# Refining a minibinder against a Dyadobacter receiver domain

The starting design was a helical minibinder of 66 residues that had no reliable predicted position on its target, a response regulator receiver domain-containing protein from Dyadobacter.

Target sequence: MNSDLLPPSARLTESGEFRSKTSGNKEVYLVDDNADYRNLARRIFTEFLPEYKLQVFERGQALYQHLMLVSANTYKGRMPGLILLDLEMPGIDGLNLLKLIRQRLNTKNIPWKTLPVIILTNDTSNDQAVNCYNAGATSVISKPSDLKEQTEMFEVICRYWLGHHMPY

Starting design: MSEEEKEEEEFEEEVEEAKRKGPFGIVLISQIKDQLPPEKLKEEEKQSEEYIKYFVRIRLWKRRNR

Computed backbone of the complex, before any changes:
Amino acid sequence: MNSDLLPPSARLTESGEFRSKTSGNKEVYLVDDNADYRNLARRIFTEFLPEYKLQVFERGQALYQHLMLVSANTYKGRMPGLILLDLEMPGIDGLNLLKLIRQRLNTKNIPWKTLPVIILTNDTSNDQAVNCYNAGATSVISKPSDLKEQTEMFEVICRYWLGHHMPY
Amino acid sequence: MSEEEKEEEEFEEEVEEAKRKGPFGIVLISQIKDQLPPEKLKEEEKQSEEYIKYFVRIRLWKRRNR
Repeated sequence: MNSDLLPPSARLTESGEFRSKTSGNKEVYLVDDNADYRNLARRIFTEFLPEYKLQVFERGQALYQHLMLVSANTYKGRMPGLILLDLEMPGIDGLNLLKLIRQRLNTKNIPWKTLPVIILTNDTSNDQAVNCYNAGATSVISKPSDLKEQTEMFEVICRYWLGHHMPY
Repeated sequence: MSEEEKEEEEFEEEVEEAKRKGPFGIVLISQIKDQLPPEKLKEEEKQSEEYIKYFVRIRLWKRRNR
């Protein structure tokens, strides 16, 4: 569903109450080492969220290498508007990747400190959630196992963080 | 009760139900609030409530437009 098609009551009453530097950007990055989950996400975006562009990464190192290219002054492509990080991955895990994004990527023309970075996790431990929030996570969300709820999660996250009614 | 009052009451009931279940099963902020600095808690609690309200608005819109 396109955010422009939301009913006025869902869109207009919340207009201007949210601020995001990434508002209007339709680029979504997903990092998850599970091929089935990446394929599920691709299917959901193709079928239900075609207005958003999903780019998937198999490993944290691949995403970080890409973000270093995005942060370069010579980069002319589009930056991500939203990053979804799986928490548990081999190599650079989601918590460490989040720390790198918030602490090591700090070029002035890219809002790395305010860019929405959401941790998706199967790990429900409070200690991990505290670590993620302290490292600068925008949100920590337990992955739904149900397809309907997984679709709703992506829909809400994308519309909330990348929708029209989140102007600066 | 007017139609607007009925719709608002339904919205508030759905918000309270979603707060108990958590959108997408999430209750992580409420489970850890004692372990976060107070200023971070205010921001996270407000953001969480905004998520829940947005989720409920979309869900109710879909019911009406089936």

All structures and binding changes here were computed from modeled interfaces, not measured. Each design added binder mutations to the working design, the best so far, and was compared with it.

## 1. I29W and K40E

Carrying I29W and K40E, the binder was predicted to attach less firmly. Helix 2 gained a bulky ring and helix 3 a reversed charge, but neither version docked convincingly, so contacts could not explain the decline. Both mutations were discarded.

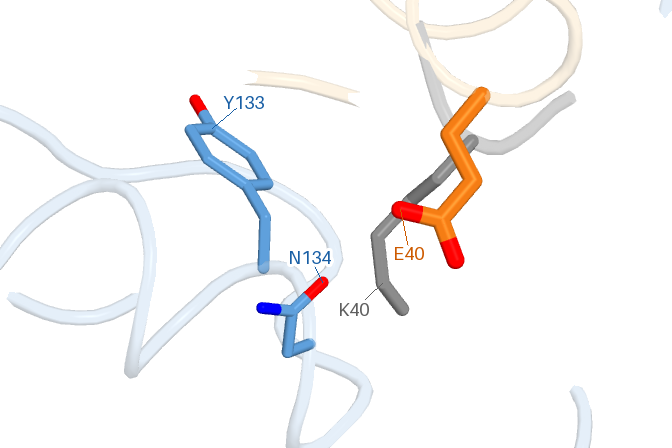
K40E near target Y133 and N134, with the old side chain gray, the new one orange and target residues blue. Only one of the repeated predictions is pictured each time, with dashes for its possible hydrogen bonds; the text counts only contacts that most of the models share.

## 2. Q47Y

With Q47Y, predicted binding was comparable. Exchanging an amide for an aromatic ring in helix 3 left the placement uncertain, and glutamine stayed.

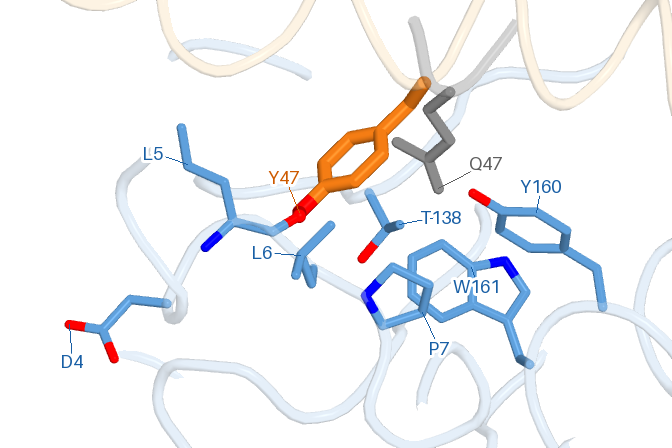
Q47Y with target T138, Y160 and W161.

## 3. I26A

Modeling suggested that, upon I26A, affinity was about unchanged. Trimming this helix 2 side chain produced no defined binding mode, and the mutation was set aside.

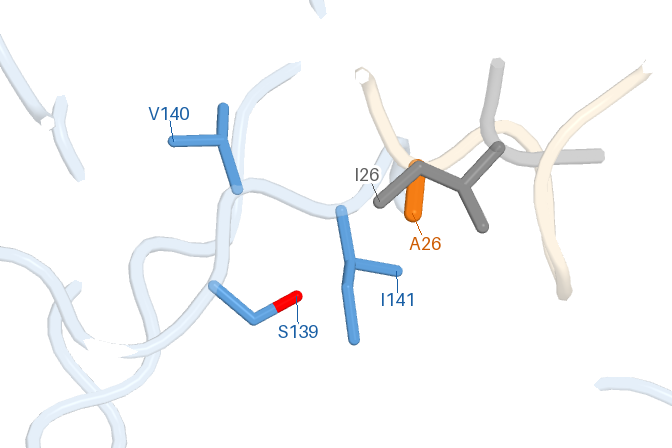
I26A with target S139, V140 and I141.

## 4. F24V and K40R

With F24V and K40R applied, predicted binding was maintained. A smaller loop residue and a different positive group in helix 3 still left the binder unsettled. Neither was kept.

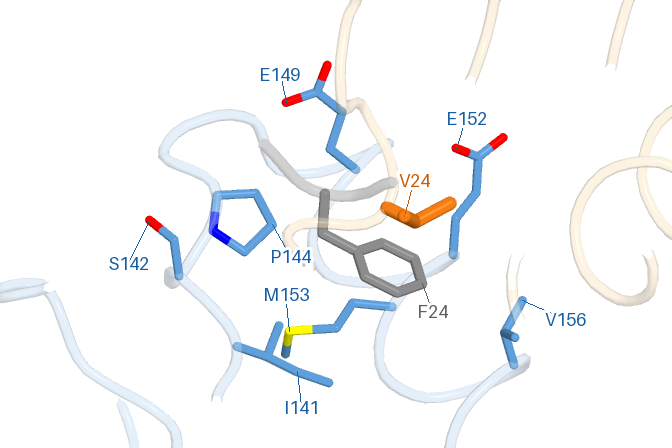
F24V with target E149, M153 and V156.

## 5. I26P and R59L

Versus the working design, I26P with R59L was predicted to bind about equally well. Proline stiffened the backbone at helix 2 and leucine removed a charge from helix 3, but no dependable interface emerged. The starting sequence remained.

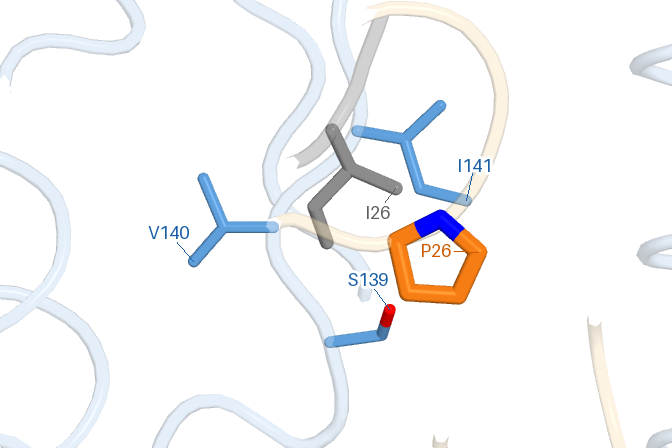
I26P with target S139, V140 and I141, the old binder overlaid on the new pose.

## 6. P23K and I26A

The model estimated that P23K with I26A greatly strengthened binding. The binder now took a defined position, with K23, in the loop before helix 2, forming a salt bridge to target E149. A26 made no lasting contact.

Since I26A alone had changed little, the lysine probably mattered, by pairing opposite charges or by freeing the backbone of proline. Whether it needed the alanine was untested. Both entered the working design.

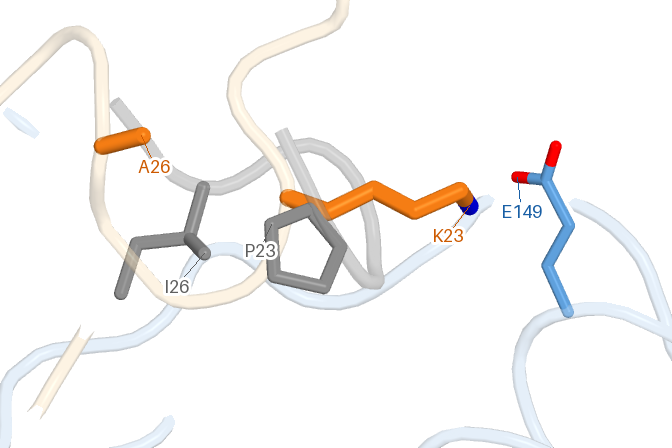
I26A and P23K with target E149, the old binder overlaid on the new pose.

## 7. Q47Y

Carrying Q47Y, the working design was expected to attach less firmly. Glutamine had rested against target W161, while tyrosine touched both W161 and T138. The broader contact did not explain the loss, and the mutation was dropped.

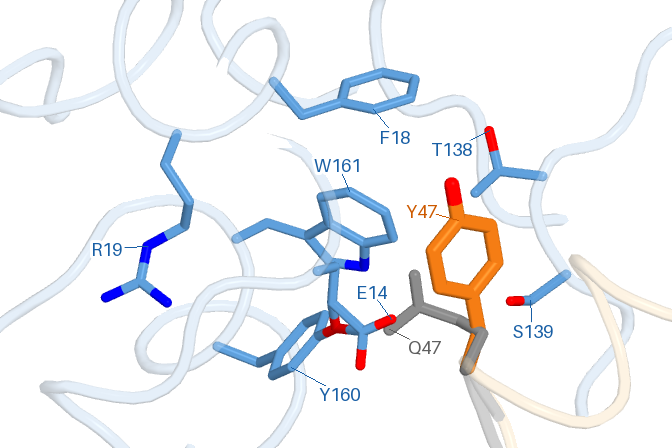
Q47Y with target T138, Y160 and W161.

## 8. E50K and Y51E

With E50K and Y51E in helix 3, predicted binding was far poorer. E50 had packed against and hydrogen-bonded to target Y160, which lysine only grazed. Y51 had packed against target S139, Y160 and W161, hydrogen-bonding to S139 and W161. Glutamate kept only the Y160 packing and the W161 bond, and binder Y54 lost target V156.

Placing a charge against this largely nonpolar patch was plausibly costly, though the two effects could not be separated. Both were rejected.

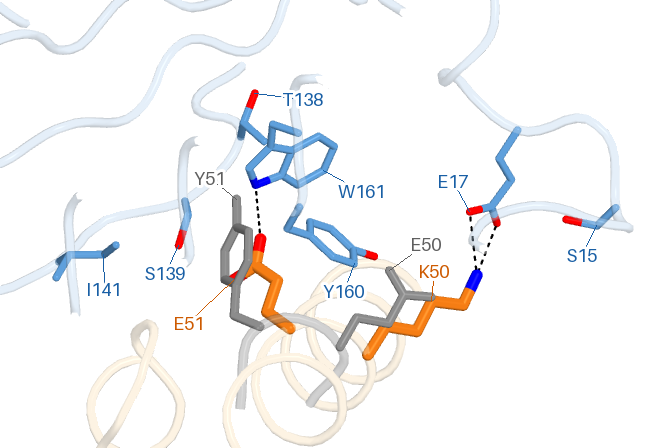
Y51E and E50K with target S139, Y160 and W161.

## 9. Q47Y and Y51M

Modeling suggested that, upon Q47Y and Y51M, the binder gained affinity. Y47 lay against target W161, as glutamine had. M51 gave up tyrosine's hydrogen bonds and packed against target I141, V156 and Y160, while binder K40 gained a hydrogen bond to the backbone of target A137.

Because Q47Y alone had been unfavorable, the gain pointed to methionine, alone or in cooperation with Y47. Its flexible, nonpolar chain probably fitted this hydrophobic patch better than a rigid ring. Both were carried forward.

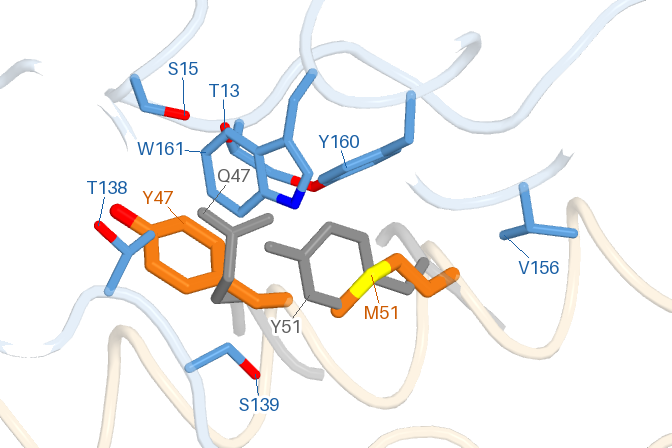
Y51M and Q47Y with target V156, Y160 and W161.

## 10. L28F and I32F

With L28F and I32F applied to helix 2, modeled binding was maintained. F28 kept leucine's contacts with target A129 and V140 and added T121, T124, I141 and S142. F32 stayed on target N126, A129 and V130 but traded Y133 for D127. The binder shifted, apparently accommodating the rings without net benefit, and neither was adopted.

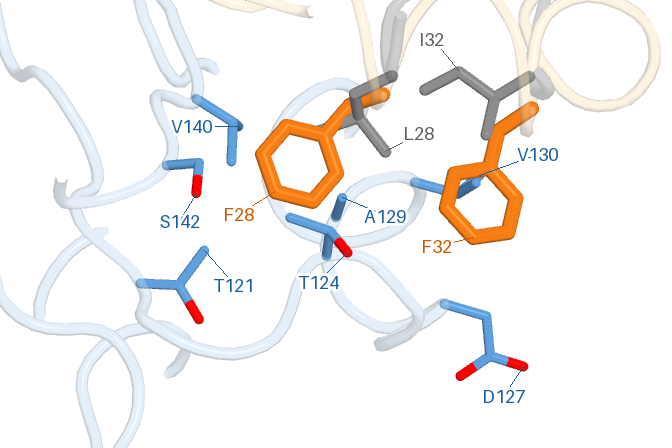
L28F and I32F with target T124, A129, V130 and V140.

## 11. G25Y and L28I

Versus the working design, G25Y with L28I was predicted to bind far worse. Loop residue G25 had just brushed target V140, and tyrosine merely skimmed Y133 and the S139–S142 stretch. I28 lost leucine's packing on target A129 and V140, and binder I32 lost A129 too.

The ring may have crowded the target's strand, or isoleucine's branching may have spoiled the fit. Both were discarded.

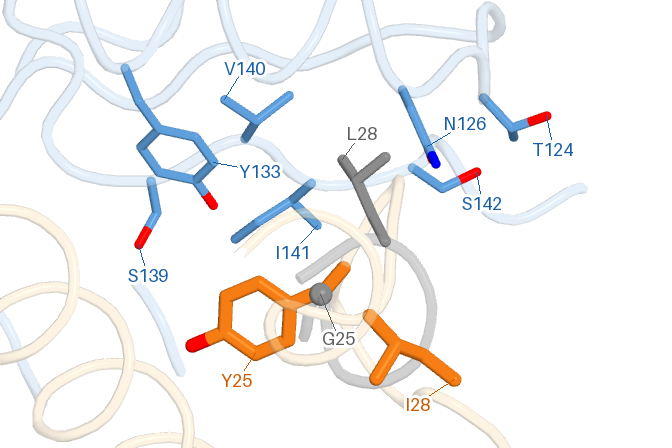
L28I and G25Y with target Y133, V140 and I141.

## 12. Y54L

The model estimated that Y54L strengthened binding. From helix 3, tyrosine had packed against target V156, R159 and M166. Leucine kept V156 and R159 and exchanged M166 for Y160, which binder Y47 now also reached. The compact side chain seemingly let the helix settle better around Y160. L54 joined the working design.

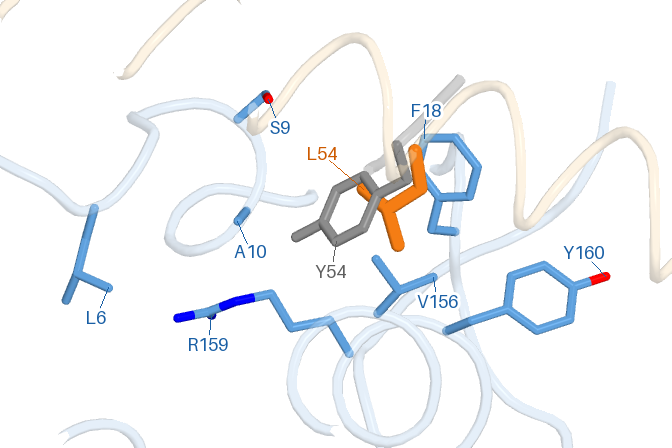
Y54L with target V156, R159 and Y160.

## 13. K40R

Carrying K40R, the binder was predicted to attach about as firmly. Lysine had packed against target Y133 and hydrogen-bonded to the A137 backbone, whereas arginine bonded to the Y133 backbone. As the binder shifted, its I29 and L41 gained target Y133, but L36 lost it and M51 lost target I141. These changes seemed to cancel, and lysine stayed.

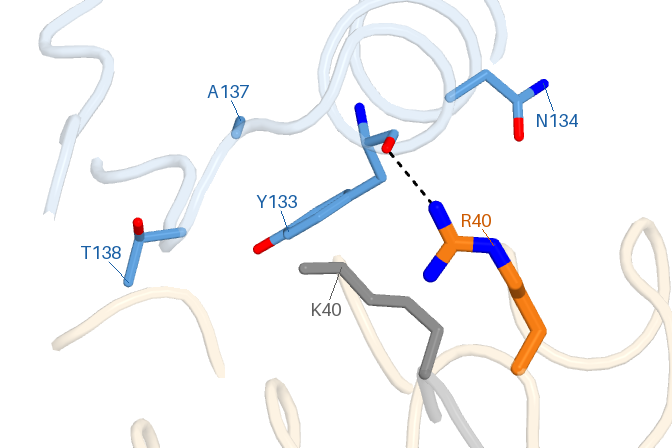
K40R with target Y133 and A137.

## 14. Q35N and W61H

With Q35N and W61H, predicted binding was comparable. The shorter amide in helix 2 still touched target V130. In helix 3, tryptophan had covered target D4 through P8, while histidine met Y168 instead. That suggested the contact with the target's N-terminal segment was dispensable. Neither mutation was kept.

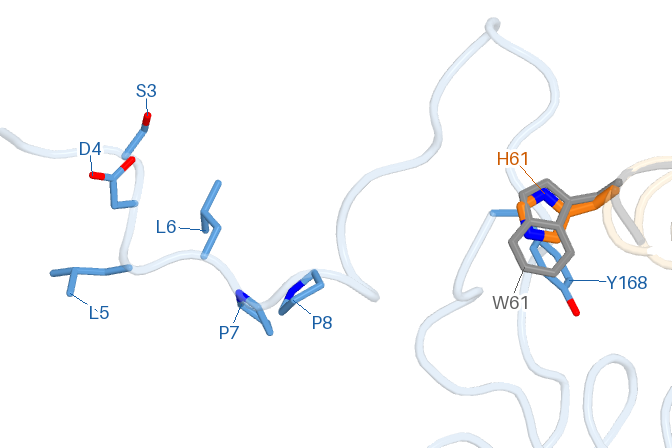
W61H with target D4 through P8 and Y168.

## 15. L36M and E50R

Modeling suggested that, upon L36M and E50R, the binder retained its affinity. Loop residue M36 added target V130 to leucine's Y133 contact. R50 packed against target Y160 without glutamate's hydrogen bond, and gains and losses elsewhere appeared to balance. A positive charge at 50 was thus tolerable here, hinting that Y51E had been the greater problem in design 8. The working design was unchanged.

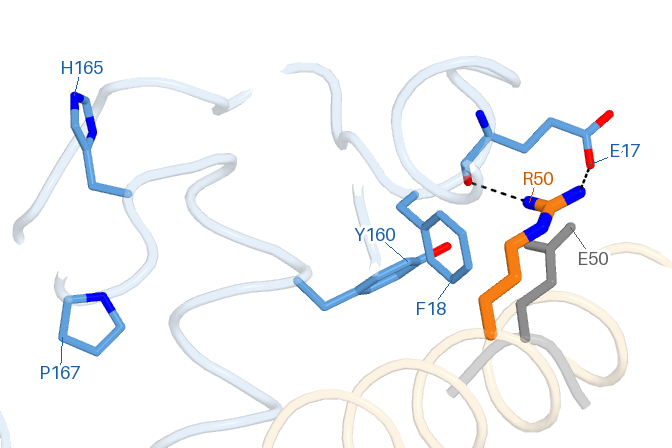
E50R with target F18, Y160 and H165.

## 16. L28K

With L28K applied, predicted binding was maintained. Lysine kept leucine's contact with target A129 and lost V140, but hydrogen-bonded to N126 and the T124 backbone. These polar bonds probably offset the lost packing. Leucine was retained.

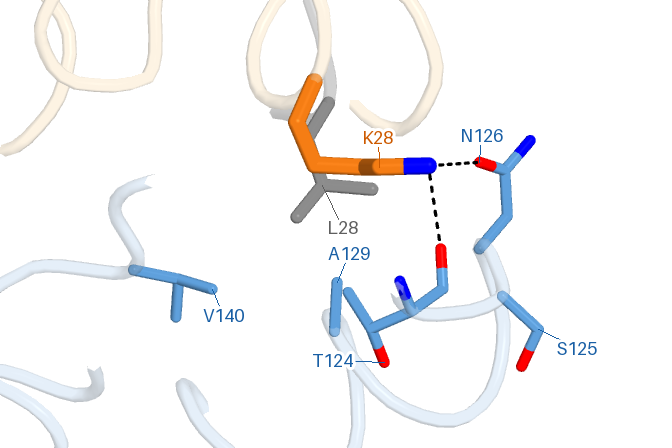
L28K with target T124, N126, A129 and V140.

## 17. K46W

Versus the working design, K46W was predicted to bind about equally well. Both side chains only grazed target Y160 from helix 3, and binder E50 lost its hydrogen bond to that residue. Extra bulk at the rim apparently offered little, and it was not adopted.

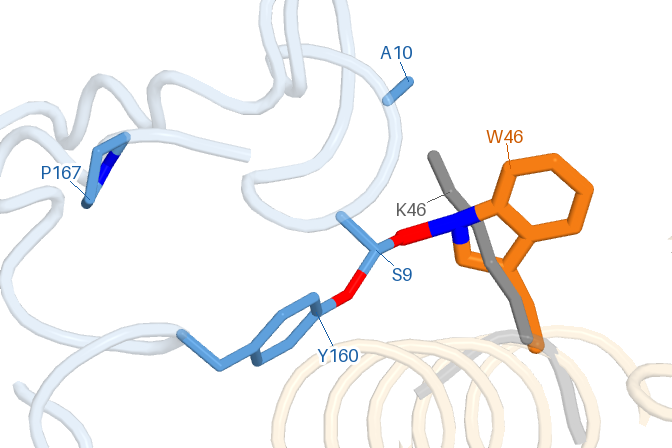
K46W with target Y160 and P167.

## 18. I29K and L54M

The model estimated that I29K with L54M weakened binding. In helix 2, isoleucine had lightly touched target Y133, while lysine made no stable contact. M54 kept leucine's contacts with target V156, R159 and Y160 and added M166. These contacts did not clearly explain the decline or single out either mutation, and both were dropped.

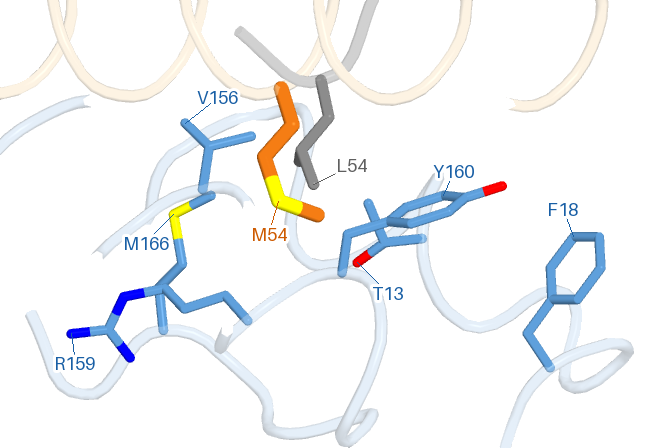
L54M with target V156, R159, Y160 and M166.

## What this target wants from a binder

The best overall was design 12, carrying P23K, I26A, Q47Y, Y51M and Y54L. It had a confidently modeled interface and far better predicted binding than the start.

Final design: MSEEEKEEEEFEEEVEEAKRKGKFGAVLISQIKDQLPPEKLKEEEKYSEEMIKLFVRIRLWKRRNR

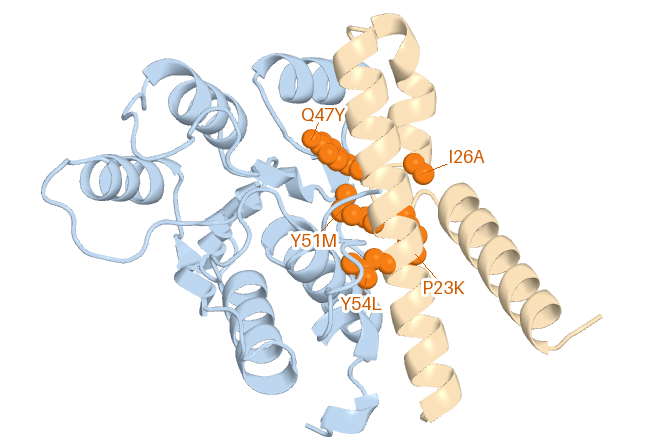
The final complex, target pale blue and binder pale orange, with mutated side chains as orange spheres.

The predictions favored a nonpolar center over target I141, V156, Y160 and W161, with methionine at binder position 51 and leucine at 54. Tyrosine at 47 was accommodated alongside M51 but was unfavorable beside Y51. Binder F24 and F55 extended the packing around target V156, while L28, I32 and L36 covered a second patch formed by target A129, V130, Y133 and V140.

Around these patches, the models favored positive side chains facing the target's glutamates. Binder K23, introduced with A26, paired with target E149, and the original R59 and K62 paired with E152 and E155. Positions 35, 40, 46, 50 and 61 tolerated some substitutions without predicted gain, as did 28 with phenylalanine or lysine.

The predictions argued most strongly against glutamate at 51 combined with lysine at 50, and against tyrosine at 25 combined with isoleucine at 28. I29W with K40E and I29K with L54M were also disfavored. Throughout, well-fitting side chains fared better than those that simply touched more of the target.